# Substitutions in a minibinder against a YdhG-like domain-containing protein

The binder covers two areas of a YdhG-like domain-containing protein: a helix that mixes nonpolar and polar side chains, and a set of strands and loops rich in charged residues. The structures and binding effects described here are computed, not measured experimentally.

Target sequence: MNMKANPEIDNFIQDLLFVDEDKGEIAISLTKLVLEIAPSAKEDIKYGGLVFVSDKRLFCGIFIRKNHISVEFDRGAEMQDPDNFLEGSGKNRRHLKIFQQEDIKNKKVEYYIKQSFKL

Starting binder sequence: GLRESLAHLSPEAKKEIYLYYTIVSKDAKKRPSDDEIENAEEKLIEAIAKHLSEARKAGNKDAAAGLISLAISTQSSPEDRLEFVSRVLEKAQ

The binder's first two helices meet the target helix between Asn11 and Val19, and a binder loop reaches target Tyr47, Arg65 and Glu72. Each step makes one substitution in the baseline, the best design so far.

## 1. Leu19→Ala

Binder Leu19, in the second helix, rests against target Arg65 and Lys66. With alanine there, predicted affinity falls sharply. No reliable bound pose emerges. A methyl group is probably too short to cover the hydrocarbon stems of these two basic residues.

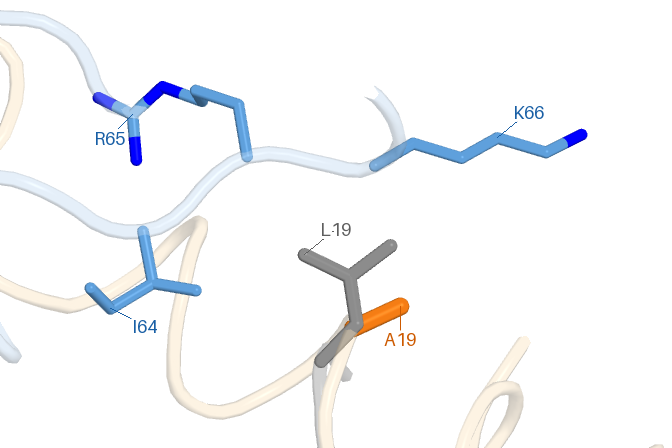
Leu19→Ala overlaid on the baseline pose, with the old side chain gray, the new one orange, and target Ile64, Arg65 and Lys66 blue. Here and below, any dashes link polar atoms that lie close in one sampled model; a bond that most other predictions lack is treated as absent in the text.

## 2. Leu6→Trp

In the binder's first helix, Leu6 only grazes target Phe18 and Val19. The tryptophan variant is strongly disfavored by the calculation. Its placement on the target is uncertain, perhaps because the indole ring is too bulky for this edge of the interface.

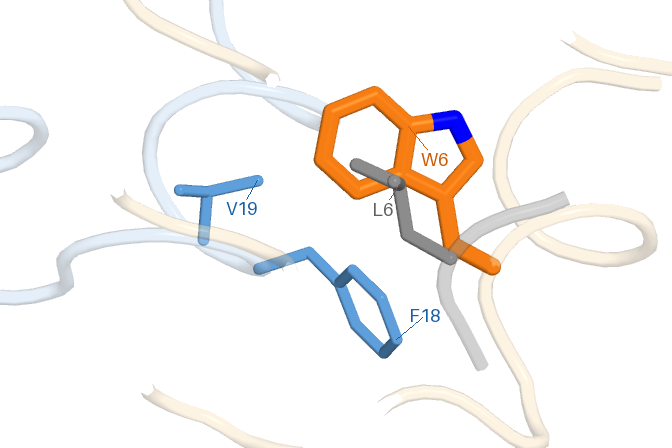
Leu6→Trp beside target Phe18 and Val19.

## 3. Lys14→Leu

Binder Lys14, in the second helix, lies against target Phe18. The leucine variant is expected to be a much weaker binder. It has no dependable pose. Although leucine often suits an aromatic neighbor, lysine's reach or charge may matter more here.

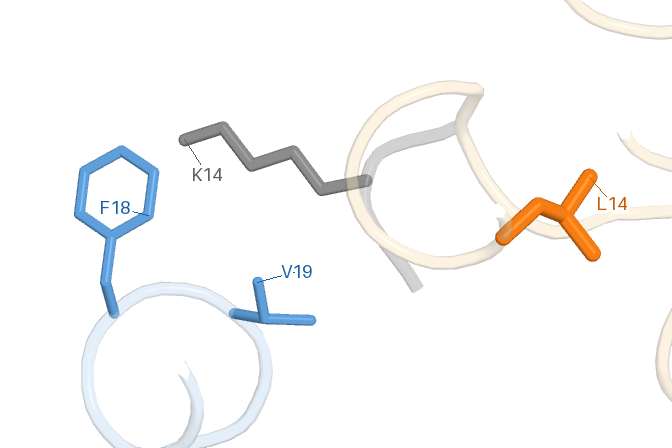
Lys14→Leu overlaid on the baseline pose, with target Phe18 and Val19.

## 4. Tyr18→Glu

Binder Tyr18, one turn further along, contacts target Asp15, Leu16 and Val19. Glutamate comes out far behind in the prediction. The complex is poorly defined, plausibly because the substitution removes a broad ring and brings negative charge near target Asp15.

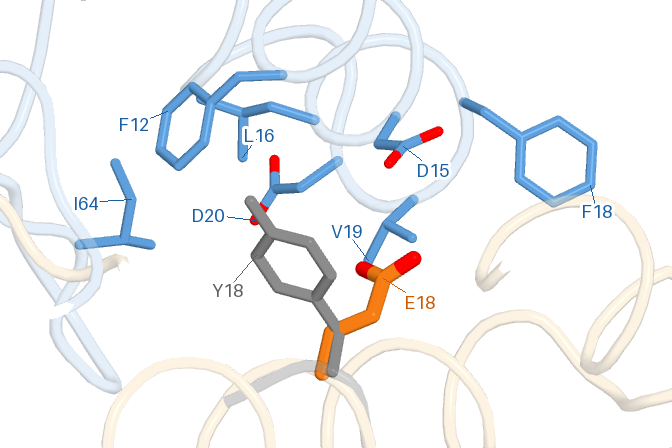
Tyr18→Glu overlaid on the baseline pose, with target Asp15, Leu16, Val19 and Asp20.

## 5. Tyr18→Gln

Neutral glutamine now replaces the same tyrosine over target Asp15, Leu16 and Val19. The modelled interaction gets much weaker. Again the pose is unreliable. Charge repulsion cannot explain this case, which points to the lost ring as the shared cause.

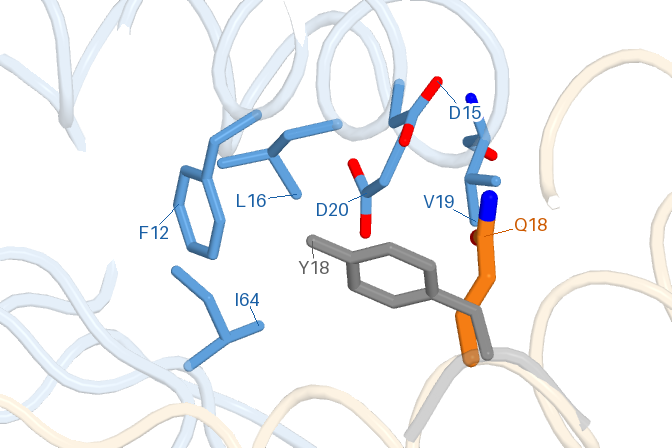
Tyr18→Gln overlaid on the baseline pose, with target Asp15, Leu16 and Val19.

## 6. Leu2→Lys

Binder Leu2, at the start of the first helix, touches target Asp15. Predicted affinity drops steeply with lysine. A salt bridge is conceivable, but there is no trustworthy pose to show one. Leucine's nonpolar bulk may help seat the helix.

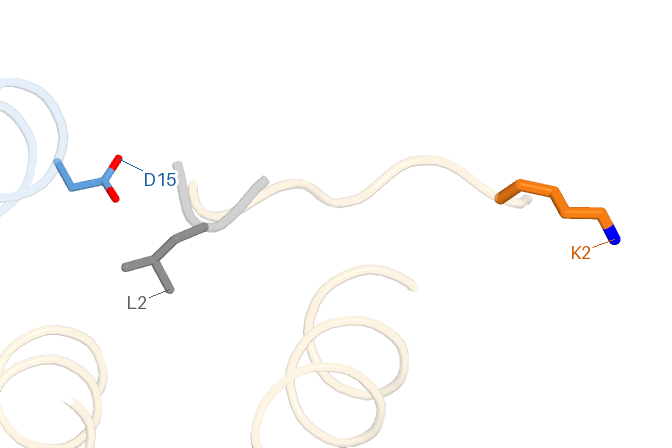
Leu2→Lys overlaid on the baseline pose, with target Asp15.

## 7. Arg3→Ala

Arg3, in the binder's first helix, hydrogen-bonds to target Asn11, forms a salt bridge with Asp15, and lies along Gln14, Asp15 and Phe18. The calculation heavily disfavors alanine. No clear binding mode remains, probably because alanine can supply neither the polar bonds nor the reach.

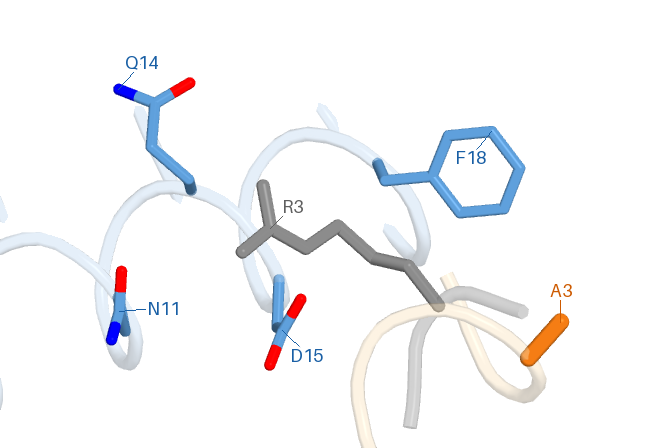
Arg3→Ala with target Asn11, Gln14, Asp15 and Phe18.

## 8. Lys14→Ile

Isoleucine replaces binder Lys14 next to target Phe18. This variant comes out behind in the prediction, though by less than the leucine one. Its pose is also uncertain, suggesting again that a shorter, uncharged side chain suits this position poorly.

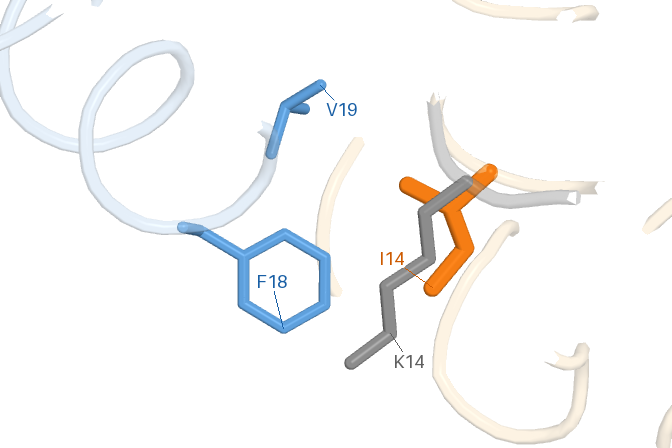
Lys14→Ile beside target Phe18 and Val19.

## 9. Arg3→Glu

This substitution reverses the charge of binder Arg3, the partner of target Asn11 and Asp15. A far weaker binder is expected. The model cannot place it reliably. Glutamate would forfeit the salt bridge, as alanine does, and may also repel target Asp15.

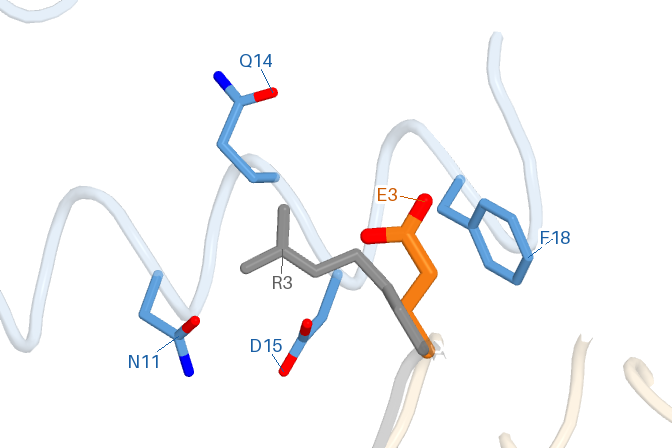
Arg3→Glu overlaid on the baseline pose, with target Asn11, Gln14, Asp15 and Phe18.

## 10. Ile17→Val

Binder Ile17, in the second helix, has no consistent contact with the target, and valine is just one carbon smaller. Predicted affinity falls by a large margin. The pose becomes uncertain, and the contacts do not explain why; the binder's internal packing may be involved.

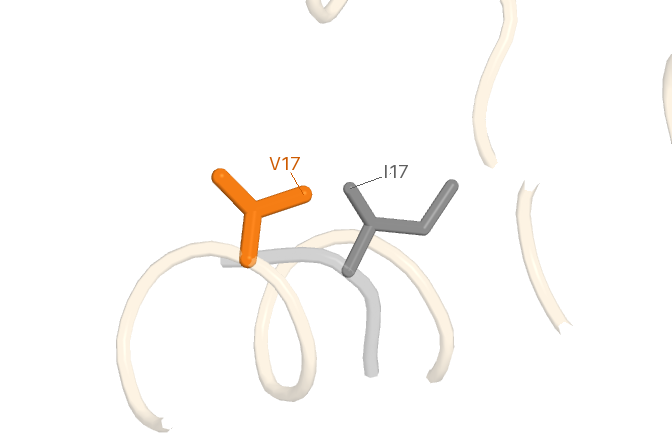
Ile17→Val overlaid on the baseline pose, with no target residue near enough to draw.

## 11. Leu6→Ile

Binder Leu6, lightly touching target Phe18 and Val19, becomes its isomer. Predicted affinity is essentially unchanged, and the starting design remains the baseline. Ile6 sits against target Phe18, while the binder loop gains some contacts and loses others. Keeping leucine's size likely avoids the crowding suspected for tryptophan.

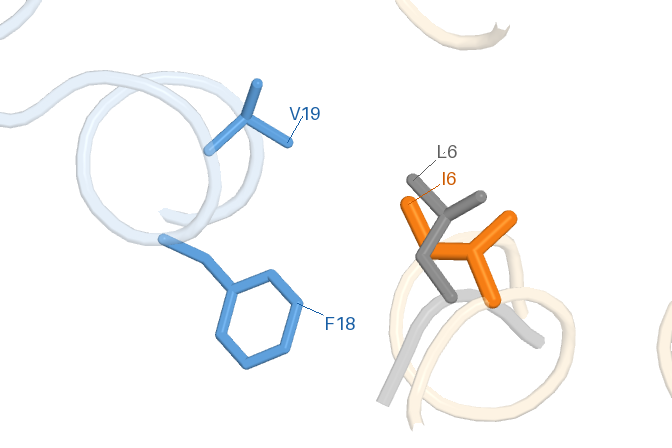
Leu6→Ile beside target Phe18 and Val19.

## 12. Tyr18→Phe

This step removes the hydroxyl from binder Tyr18, which covers target Asp15, Leu16 and Val19. The modelled interaction gets much stronger, and the variant becomes the baseline.

The ring keeps the same partners. Elsewhere, binder Lys14 gains contact with target Val19, and binder Ser33 hydrogen-bonds to target Arg65. Binder Arg31 trades target Phe63 for Arg93 and no longer sits close to the like-charged Arg65, while binder Glu36 stops packing against that arginine. A likely explanation is that the hydroxyl is costly to bury near target Leu16 and Val19, although the loop changes may contribute.

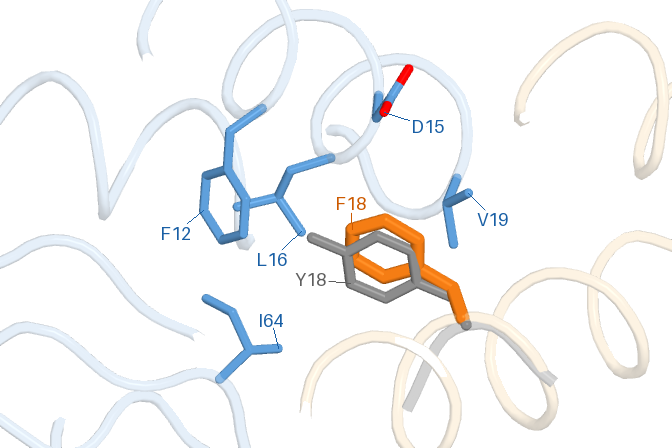
Tyr18→Phe with target Phe12, Asp15, Leu16, Val19 and Ile64.

## 13. Phe18→Met

Methionine replaces the binder's new Phe18 against target Asp15, Leu16 and Val19. It is strongly disfavored by the calculation. No well-defined complex results. Nonpolar character alone thus seems insufficient, and the patch appears to prefer a flat, rigid ring.

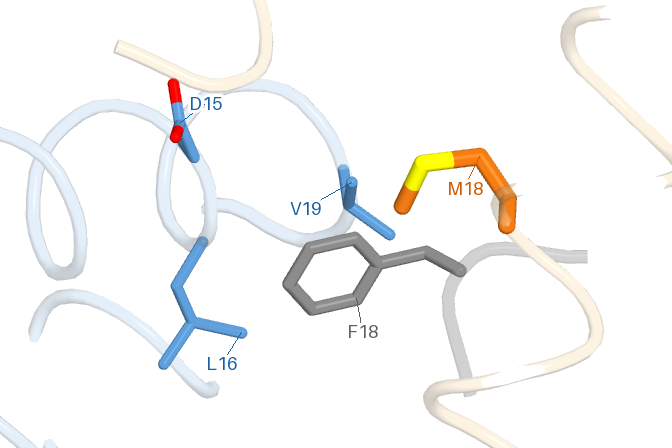
Binder Phe18→Met with target Asp15, Leu16 and Val19.

## 14. Lys14→Arg

In the current baseline, binder Lys14 touches target Phe18 and Val19. With arginine, predicted affinity rises, and the substitution joins Tyr18→Phe in the baseline.

Arg14 retains both partners. In the loop, binder Asp34 gains contacts with target Glu72 and Arg94, while losing one with Gly88 and a hydrogen bond to the Gly90 backbone. Arginine preserves the reach and charge that leucine and isoleucine lack, and its flat guanidinium group may lie better against the target's aromatic ring.

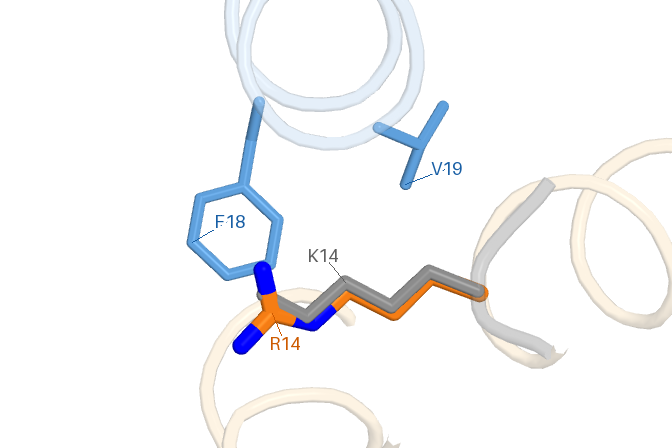
Lys14→Arg beside target Phe18 and Val19.

## 15. Lys15→Glu

Binder Lys15, in the second helix, contacts target Asp20. The glutamate variant is expected to be a weaker binder and is not kept. Glu15 touches target Val19 but puts its negative charge close to Asp20, making repulsion the likely cause.

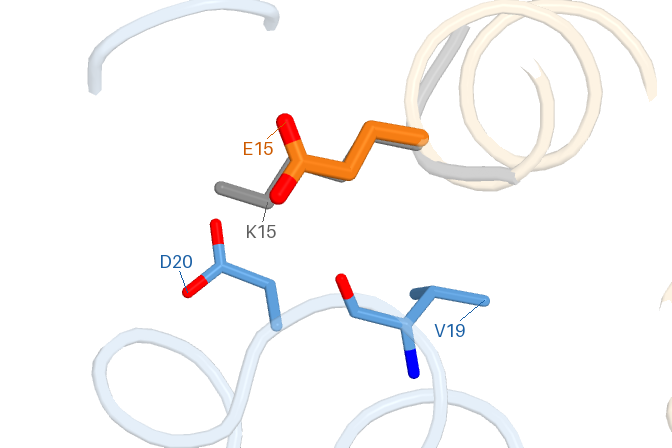
Lys15→Glu beside target Val19 and Asp20.

## 16. Phe18→Trp

Tryptophan enlarges the ring of binder Phe18 over target Asp15, Leu16 and Val19. It comes out about level in the prediction, so phenylalanine stays. Trp18 keeps those partners and also reaches target Phe12 and Ile64. The cost of accommodating a larger ring with a polar NH may offset the added contact.

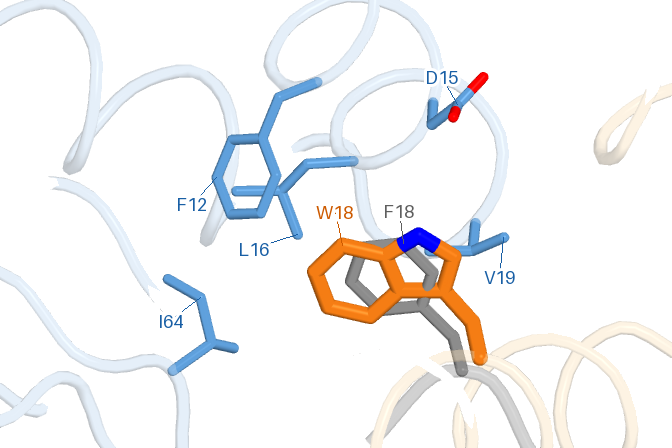
Binder Phe18→Trp with target Phe12, Asp15, Leu16, Val19 and Ile64.

## The final design and what the target wants

The best design carries Tyr18→Phe and Lys14→Arg. It is expected to be a much stronger binder than the starting design, and its interface is modelled with confidence.

Final binder sequence: GLRESLAHLSPEARKEIFLYYTIVSKDAKKRPSDDEIENAEEKLIEAIAKHLSEARKAGNKDAAAGLISLAISTQSSPEDRLEFVSRVLEKAQ

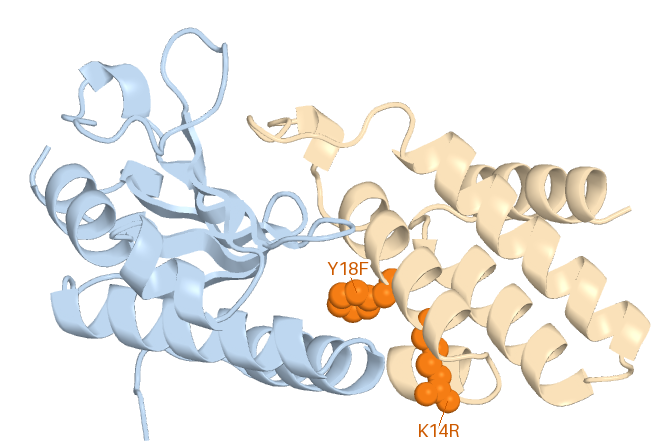
The final complex, with the target pale blue, the binder pale orange, and the substituted binder side chains Arg14 and Phe18 as orange spheres.

Against the target helix, the predictions favor an aromatic ring without a hydroxyl at binder position 18, either phenylalanine or tryptophan. They also favor long, positive binder side chains around it: Arg3 for target Asn11 and Asp15, Arg14 for target Phe18 and Val19, and Lys15 near target Asp20. Leucine is preferred to the alternatives tried at binder positions 2 and 19, position 6 accepts leucine or isoleucine, and position 17 prefers isoleucine to valine. The binder loop from Lys26 to Ile37 adds modelled hydrogen bonds to target residues including Tyr47, Arg65, Glu72 and His95, but no substitution tests it.

The predictions argue against acidic residues at binder positions 3, 15 and 18, shorter nonpolar residues at 14, lysine at 2, a bulky ring at 6, truncation at 3 or 19, and loss of the ring at 18.